# Side-chain changes in an antibody Fv modelled against a Streptomyces protein

The target was a peptidoglycan-binding domain-containing protein from Streptomyces, and the sequence used may represent only one of its domains.

Target sequence: TPTPTPPAADPDGPGTLREGATGPEVTELQERLLRIPDVYRDGSTSGRYDPALTAAVARFQLWYGIRGDETGVYGNDTRLALESRTAPVVD

Starting antibody Fv: VH: QVQLQQWGAGLLKPSETLSLTCGVYGESVSGNHWSWVRQPPGKRLEWIGEINQYGHTIYHPSLKSRVTISLDMSKNQFSLNLTSVTAADTAVYFCARSRGTGIEGSEPWGQGTLVTVSS VL: DIQMTQSPSFVSASVGDRVTITCRASQGNAKFVAWYQQKPGKAPKLVIYAGSKLQSGVPSRFSGSGSGTEFTLTISSLQPEDFATYYCQHNGIYTSFGQGTKLEIK

Folding the sequences together gives this model.
């Protein structure tokens, strides 16, 4: 049951991030991508899903053979692949 | 269906360069990740590194300064070079296919090549 | 990066026994592991991938489960051909193998 006010329907499912998104979930994506070699060159942890992040997500998808999500969109398959490869550093 | 066969010299002296090649049969080398793994006698499997179809490599940090993995599209092969070997590099070396997502494991594997570095 | 630690290092068991081997991840977000069987002088053979999926040609007595930091491989009724060394694997930034569990005949 969605409790927050959703934006337009999310065709890729709940938790999908795409260009224009902001917030701590985007920051976490950025932090994880920075740990993957060569994918997010000169990237940041701004918390903003900008065109540079879109390109980095697309590069990750291409290099790691992820075909279940729209190119440049951090959907369920991309999240699964990235999260399984990167452990959060928690203190 | 897909088979990996590996070859290269198995006896080296200290300071030489280990050079192994893995031939890929039954599919194109462009389409997966290709890995090298070694196993010292009686010890655990140790991942060395991998290469993808775009030539991007990832190496275990303990070996990064000495290792090169290369892809030869025209021969449908990939290779391992490990420089400045010592007795600690004595192991059976395996090549393997790994899928790009990382959740499907590695299969198939090459037959293994015992590399012995004499003292 | 994520390190994988297996226990026990050795299991002594009889044909027909149920055997469970555990692999622990150093950090809690490992979701999928692979399990390999290796017999002396041979390359590893993939048994379980993506945590719980049975590789083609592997008998159904093998199963995998777990999430977070603890993953298990279970053989429900041990057969003579199952005596081997078993390794878990996780593909993080770098690939990590457990140290192995040798399963020996009692």
């Amino acid at each position: 049951t969605p409790t927050p006010t959703p934006p337009a329907a999310d065709p890729d499912g709940p938790g999908t991030l795409r260009e224009g998104a902001t917030g701590p979930e985007v920051t976490e994506l950025q932090e994880r991508l920075l740990r993957i070699p060569d994918v997010y060159r000169d990237g940041s942890t701004s918390g903003r899903y900008d065109p540079a992040l879109t390109a980095a997500v697309a590069r990750f998808q291409l290099w790691y053979g992820i075909r279940g999500d729209e190119t440049g969109v951090y959907g369920n398959d991309t999240r699964l692949a990235l999260e399984s490869r990167t452990a959060p550093v928690v203190d | 269906q897909v088979q990996l066969q590996q070859w290269g010299a198995g006896l080296l002296k200290p300071s030489e360069t280990l050079s192994l090649t893995c031939g890929v049969y039954g599919e194109s080398v462009s389409g997966n990740h290709w890995s090298w793994v070694r196993q010292p006698p009686g010890k655990r499997l140790e991942w060395i590194g991998e290469i993808n179809q775009y030539g991007h490599t990832i190496y275990h940090p303990s070996l990064k300064s000495r290792v090169t993995i290369s892809l030869d599209m025209s021969k449908n092969q990939f290779s391992l070079n490990l420089t400045s070997v010592t007795a600690a590099d004595t192991a059976v070396y395996f090549c393997a296919r790994s899928r790009g997502t990382g959740i499907e494991g590695s299969e198939p594997w090459g037959q293994g090549t015992l590399v012995t570095v004499s003292s | 990066d994520i390190q994988m630690t297996q226990s026990p290092s050795f299991v002594s068991a009889s044909v027909g026994d149920r055997v469970t081997i555990t692999c622990r991840a150093s950090q809690g977000n490992a979701k999928f592991v692979a399990w390999y069987q290796q017999k002396p002088g041979k390359a590893p053979k993939l048994v379980i991938y993506a945590g719980s999926k049975l590789q083609s040609g592997v008998p159904s007595r093998f199963s995998g489960s777990g999430s977070g930091t603890e993953f298990t491989l279970t053989i429900s009724s041990l057969q003579p051909e199952d005596f081997a060394t078993y390794y878990c694997q996780h593909n993080g930034i770098y690939t990590s193998f457990g140290q192995g569990t040798k399963l020996e005949i009692k």

The site, as modelled at the end of the run, comprised the helical residues R35, L62, W63, Y64, L80, E83, S84 and R85 and the loop residues P37, D38, G65, R67, T86, A87 and P88. It offered aromatic and aliphatic surfaces alongside charged groups and accessible backbone. Numbering is sequential along each chain and follows no antibody convention.

All structures and effects described here came from computation, and none was measured in an experiment. Each trial was built on and compared with the best design so far, called the reference, which was initially the starting Fv. Binder residues are marked heavy-chain or light-chain, and their contact partners all belong to the target.

## Trial 1: heavy-chain H56S and light-chain G92R

Changing heavy-chain H to S at position 56 and light-chain G to R at position 92 was predicted to destabilize the complex severely. Heavy-chain H56, in CDR-H2, had rested against D38 and W63 and hydrogen-bonded to D38 and the P37 backbone. Light-chain G92, in CDR-L3, had bonded to R85 through its own backbone.

The variant could not be placed reliably on the target. Serine may have been too short to replace the ring, and arginine may have been repelled by R85, but the two effects were not separated.

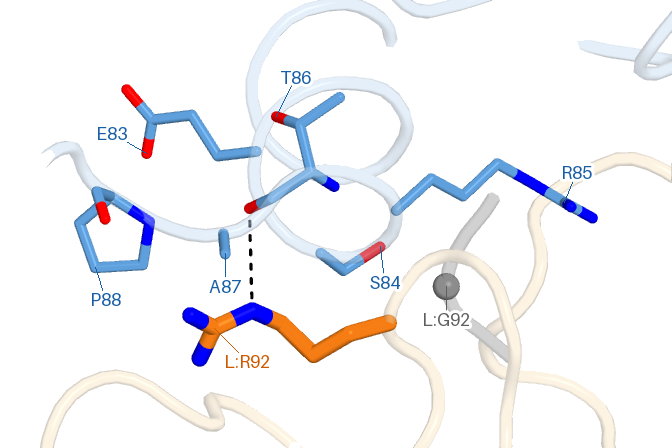
Light-chain G92R is shown with target residues E83 to P88, with the old side chain in gray, the new one in orange and the target in blue. Throughout, dashed lines are the polar contacts of just the one model drawn; only those that persist from model to model count as bonds in the text.

## Trial 2: light-chain F32I

The variant with light-chain F to I at position 32 scored below the reference. Light-chain F32, in CDR-L1, had made a hydrophobic contact with L80, whereas no dependable binding geometry emerged with isoleucine. The branched side chain was still nonpolar, but may have lacked the reach or flat face of the ring.

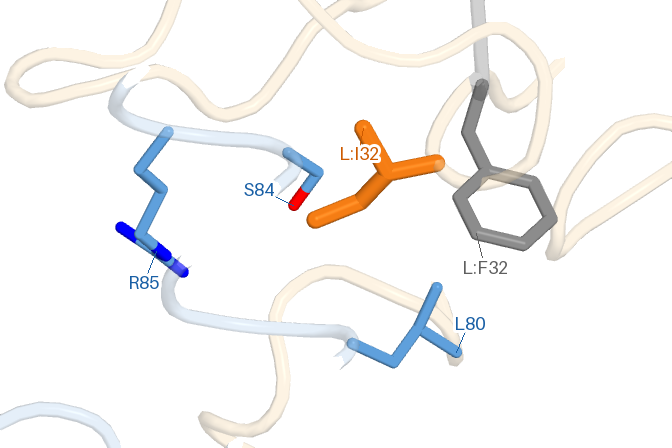
Light-chain F32I is shown with target residues L80, S84 and R85.

## Trial 3: light-chain F32L

With light-chain F to L at position 32, predicted affinity decreased sharply. The contact with L80 again gave way to an uncertain model. Since both leucine and isoleucine fell short, hydrophobicity alone appeared insufficient here, and the size or shape of phenylalanine probably mattered.

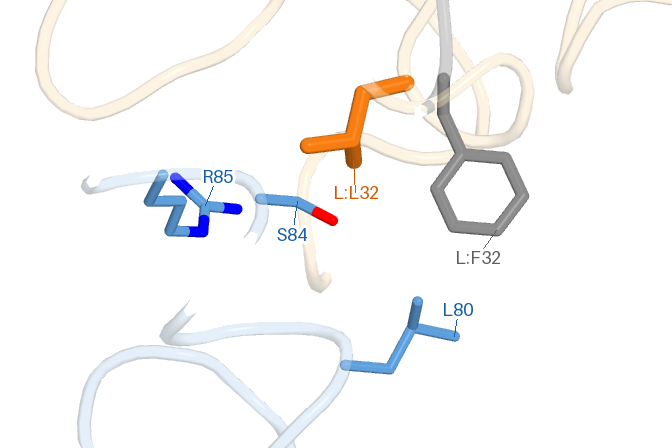
Light-chain F32L is shown beside target residues L80, S84 and R85.

## Trial 4: heavy-chain H33L and G100Y, light-chain I93Y

Heavy-chain H to L at position 33, heavy-chain G to Y at position 100 and light-chain I to Y at position 93 were together expected to hurt binding badly. Heavy-chain H33, in CDR-H1, had hydrogen-bonded to the W63 backbone, while heavy-chain G100, in CDR-H3, had only grazed Y64 and R85. Light-chain I93 had lain against R35 and P37 and shared a backbone hydrogen bond with R85.

No trustworthy arrangement was obtained for the variant. Leucine cannot make the histidine's side-chain bond, and either tyrosine could have caused crowding, so the cause remained open.

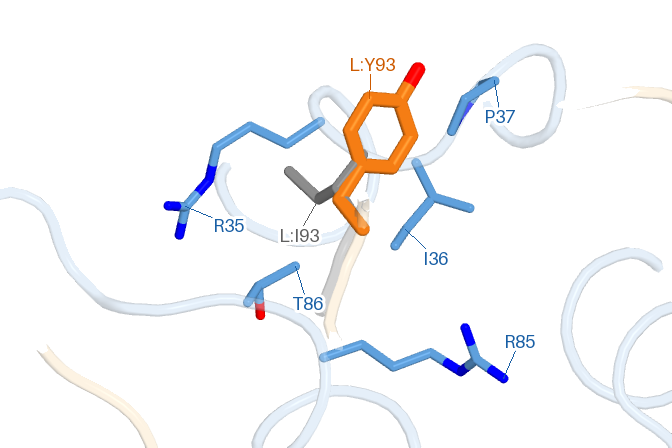
Light-chain I93Y is shown with target residues R35, I36, P37, R85 and T86, with the variant superimposed on the earlier design's pose.

## Trial 5: heavy-chain G100L

A change of heavy-chain G to L at position 100 was predicted to stabilize the complex, and it was carried into the reference. Where glycine had made only marginal contact with Y64 and R85, leucine settled against Y64 and G65. A medium-sized nonpolar side chain plausibly filled unused space beside the tyrosine ring.

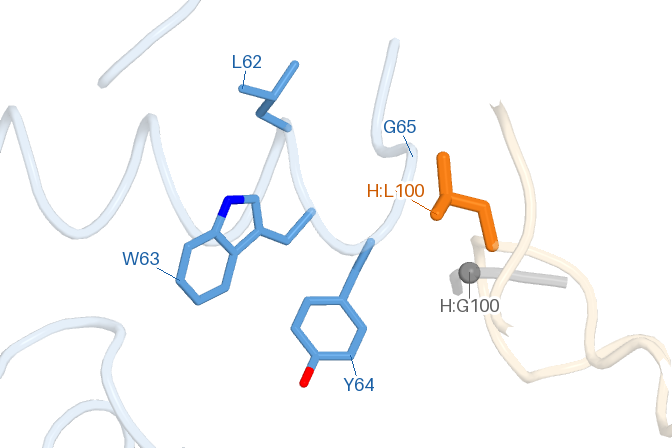
Heavy-chain G100L is shown with target residues L62 to G65.

## Trial 6: heavy-chain I58V, T101R and I103W

Predicted affinity increased when the heavy chain received I to V at position 58, T to R at position 101 and I to W at position 103. All three changes joined the reference.

Heavy-chain V58 kept the isoleucine's contact with P37. Heavy-chain T101 had bonded through its backbone to R85 and the Y64 backbone, whereas arginine lay along G65 and I66 instead. Heavy-chain I103 had lacked a consistent partner, but tryptophan reached A81. Light-chain N29 also gained a hydrogen bond to the S84 backbone, and light-chain I93 gained contact with P37. The longer CDR-H3 side chains may have covered more surface, although no single change could be credited.

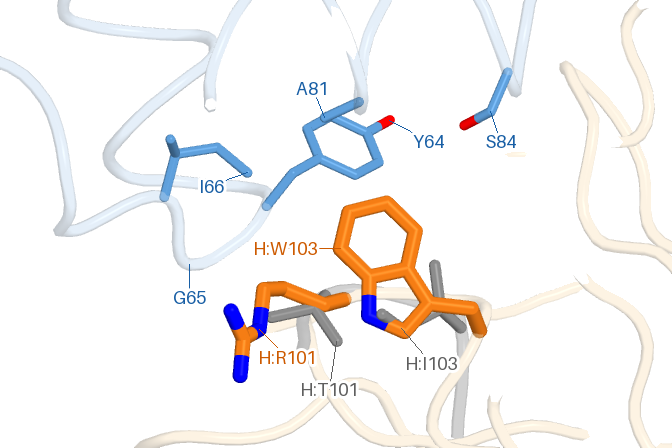
Heavy-chain T101R and I103W are shown with target residues Y64, G65, I66, A81 and S84.

## Trial 7: heavy-chain H56R and light-chain N29I

Heavy-chain H to R at position 56, combined with light-chain N to I at position 29, scored far below the reference. Heavy-chain H56 had contacted P37, D38 and W63. Light-chain N29 had hydrogen-bonded to the backbone of E83, S84 and T86 while touching A87 and P88.

The variant's position on the target was unresolved. Isoleucine has no amide to sustain those bonds, and arginine may have fitted poorly despite the nearby acidic D38. Either change could have been responsible.

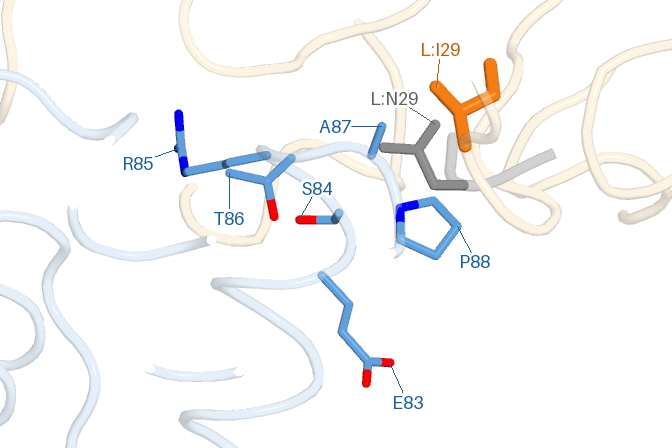
Light-chain N29I is shown with target residues E83 to P88.

## Trial 8: light-chain G92Y

Introducing light-chain G to Y at position 92 was predicted to diminish binding greatly. Tyrosine spread across R85, T86 and A87, but the glycine's backbone bond to R85 disappeared. Light-chain N29 also lost its bonds to the backbone of E83, S84 and T86. In this setting, the ring's added surface apparently did not compensate for the disrupted polar network.

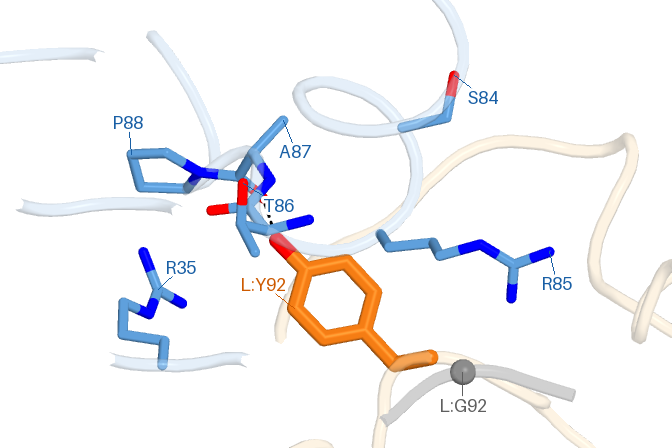
Light-chain G92Y is shown with target residues R35 and S84 to P88.

## Trial 9: light-chain F32H

Light-chain F to H at position 32 was expected to hurt binding. Histidine gave up the phenylalanine's contact with L80, lay against S84 and R85, and hydrogen-bonded to both the side chain and backbone of S84. Meanwhile, heavy-chain R101 lost contact with G65, and light-chain N29 lost its bonds to the E83 and S84 backbone.

New hydrogen bonds therefore did not guarantee a gain. Together with the aliphatic replacements, this suggested that the position favored a ring that was also nonpolar.

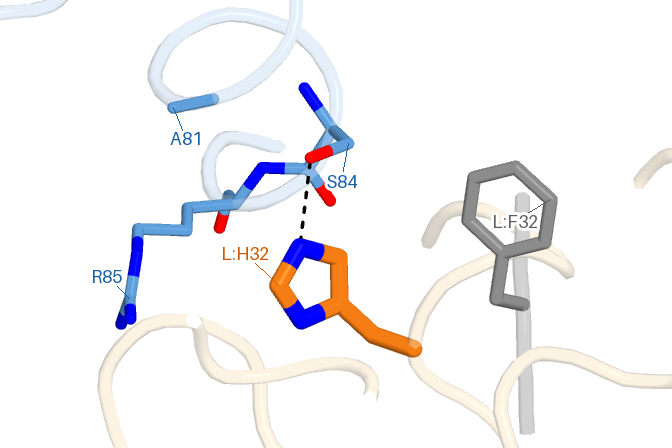
Light-chain F32H is shown with target residues A81, S84 and R85, with the old binder superimposed on the new pose.

## Trial 10: heavy-chain W103L, light-chain N91L and G92L

Predicted affinity decreased steeply with heavy-chain W to L at position 103, light-chain N to L at position 91 and light-chain G to L at position 92. Heavy-chain L103 contacted L80 and S84 in place of A81. Light-chain L91, like the asparagine, only skimmed S84 and R85. Light-chain L92 leaned on R85 and T86 but lacked the backbone bond to R85.

The heavy-chain R101 contact with G65 and the light-chain N29 bonds to E83 and S84 were again lost. The added nonpolar contacts seemed a poor exchange for these interactions.

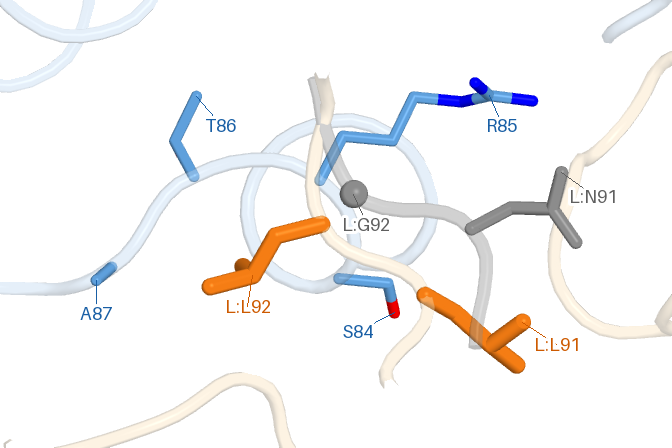
Light-chain G92L and N91L are shown with target residues S84 to A87.

## Trial 11: heavy-chain W103G and light-chain G92N

Pairing heavy-chain W to G at position 103 with light-chain G to N at position 92 was predicted to destabilize the complex substantially. The glycine found no steady partner to replace the tryptophan's contact with A81. Light-chain N92 exchanged the backbone bond to R85 for packing against that residue and a bond to the A87 backbone, and light-chain F32 gained contact with S84.

Once more, heavy-chain R101 left G65, and light-chain N29 lost its bonds to E83 and S84. These losses or the missing tryptophan could have accounted for the decline.

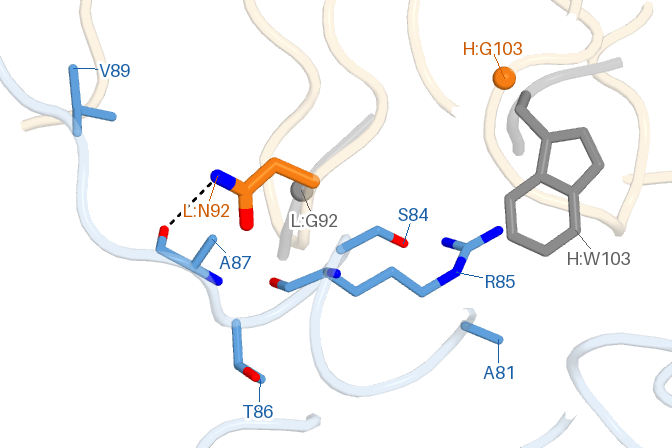
Light-chain G92N and heavy-chain W103G are shown with target residues A81, S84 to A87 and V89.

## Trial 12: heavy-chain N52Y and light-chain G92Y

Heavy-chain N to Y at position 52, together with light-chain G to Y at position 92, was predicted to boost binding, and both changes entered the reference. Heavy-chain N52 had scarcely reached W63, whereas tyrosine rested against Y64. Light-chain Y92 gave up the backbone bond to R85 and covered S84 through A87.

The neighboring contacts also shifted. Heavy-chain Q53 gained contact with W63 and a backbone-to-backbone bond to it, and heavy-chain H56 reached Y64. Heavy-chain H33 lost its bond to W63, and heavy-chain L100 lost its packing against Y64 and G65.

Light-chain G92Y alone had scored far below the same reference, so the heavy-chain tyrosine made the difference, perhaps by reseating CDR-H2 on the aromatic pair W63 and Y64. It was never tested alone, which left the contribution of light-chain Y92 unknown.

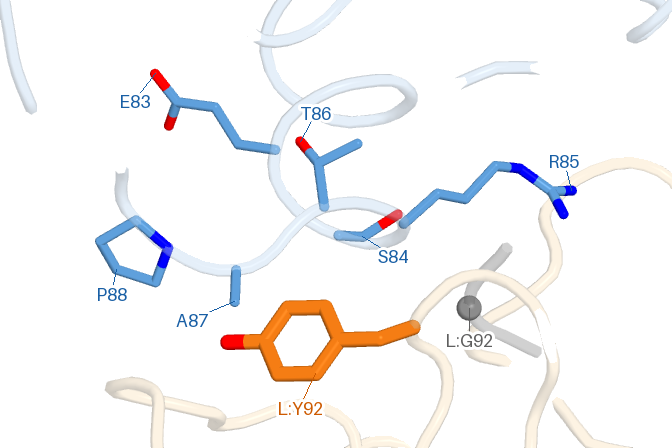
Light-chain G92Y is shown alongside target residues E83 to P88.

## Trial 13: heavy-chain H33R, Q53M and Y54W

A heavy chain carrying H to R at position 33, Q to M at position 53 and Y to W at position 54 scored far below the reference. Heavy-chain H33, Q53 and Y54 had contacted Y64, W63 and L62, respectively, with the glutamine also supplying a backbone bond. The variant yielded no credible binding mode. Added bulk or charge may have disturbed this closely fitted patch, but the individual effects were unknown.

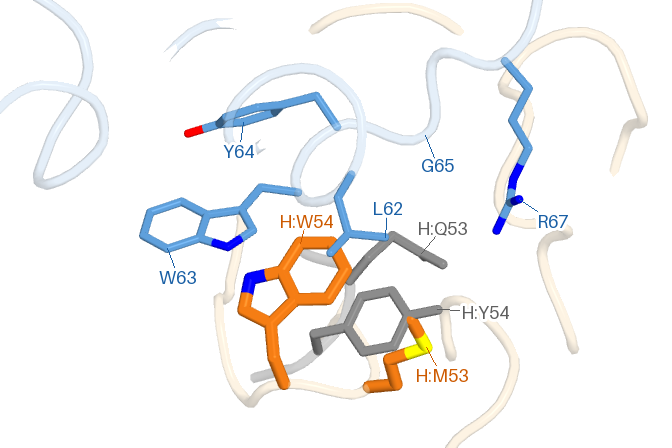
Heavy-chain Y54W and Q53M are shown with target residues L62 to G65 and R67.

## Trial 14: heavy-chain G102F, light-chain F32Q and I93L

Heavy-chain G to F at position 102, light-chain F to Q at position 32 and light-chain I to L at position 93 were expected to hurt binding considerably. Heavy-chain G102 had brushed R85, and light-chain F32 had contacted L80 and S84. Light-chain I93 had met P37 and bonded backbone to backbone with R85.

The variant could not be modelled on the target with confidence. Removing the light-chain phenylalanine had been unfavorable before, although the other two changes may also have contributed.

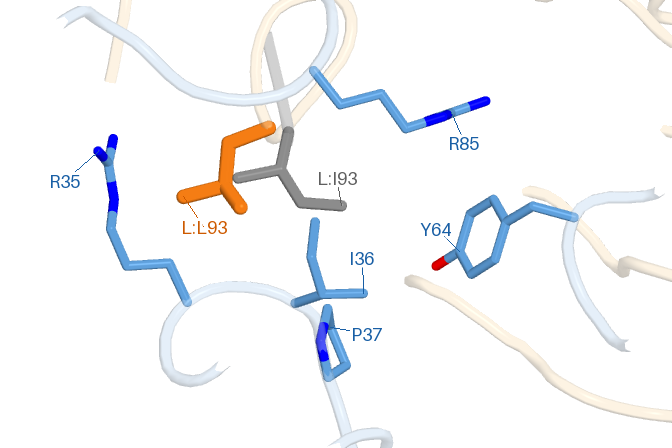
Light-chain I93L is shown with target residues R35, I36, P37, Y64 and R85.

## Trial 15: heavy-chain L100I and light-chain I93Y

Heavy-chain L to I at position 100 with light-chain I to Y at position 93 was predicted to diminish binding markedly. Heavy-chain L100 had retained only faint contact with Y64, G65 and R85, while light-chain I93 had held its P37 contact and R85 backbone bond. The variant's placement was uncertain. Tyrosine may have been too large beside P37, but neither trial containing it isolated that change.

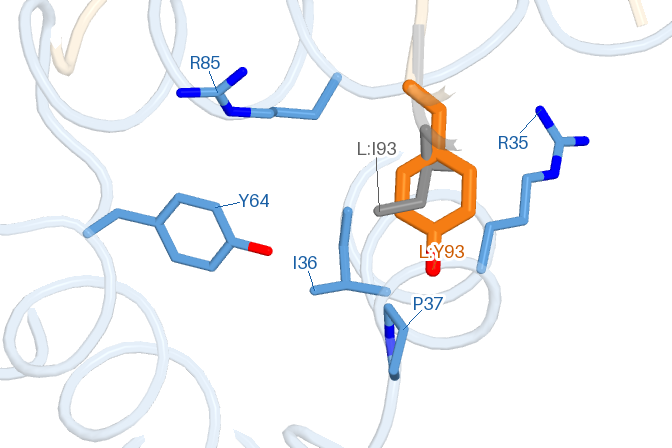
Light-chain I93Y is shown beside target residues R35, I36, P37, Y64 and R85.

## The best design

The design from trial 12 was the best overall. It scored far above the starting Fv, and its interface was predicted with confidence. It carried heavy-chain N52Y, I58V, G100L, T101R and I103W, plus light-chain G92Y.

Final sequence: VH: QVQLQQWGAGLLKPSETLSLTCGVYGESVSGNHWSWVRQPPGKRLEWIGEIYQYGHTVYHPSLKSRVTISLDMSKNQFSLNLTSVTAADTAVYFCARSRLRGWEGSEPWGQGTLVTVSS VL: DIQMTQSPSFVSASVGDRVTITCRASQGNAKFVAWYQQKPGKAPKLVIYAGSKLQSGVPSRFSGSGSGTEFTLTISSLQPEDFATYYCQHNYIYTSFGQGTKLEIK

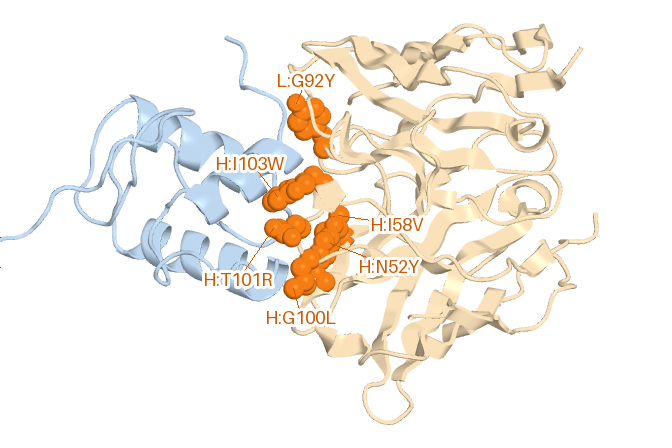
The whole final complex is shown with the target in pale blue, the binder in pale orange and the side chains that differ from the start as orange spheres.

## What the predictions favored at this site

At target L62 to Y64, the predictions favored a cluster of rings. Heavy-chain H33, Y52 and H56 surrounded Y64, with the last also hydrogen-bonding to it, while heavy-chain Q53 engaged W63 and heavy-chain Y54 covered L62. Leucine at heavy-chain position 100 was preferred to glycine, although its contacts later faded. Target P37 was met by compact aliphatic side chains, heavy-chain V58 and light-chain I93.

Target L80 was served by large hydrophobic rings, heavy-chain W103 and light-chain F32. The phenylalanine had the most direct support, since isoleucine, leucine and histidine each scored below it. Along target S84 to A87, the best model combined the flat face of light-chain Y92 with hydrogen bonds from light-chain N91 and I93 to the target backbone.

The predictions argued against replacing light-chain F32, and against enlarging light-chain position 92 without heavy-chain Y52. They also disfavored every combination that altered heavy-chain H33, heavy-chain H56 or light-chain I93, though those changes were never isolated. Overall, they favored filling space around target Y64 and avoiding new contacts that cost hydrogen bonds to the backbone near target S84.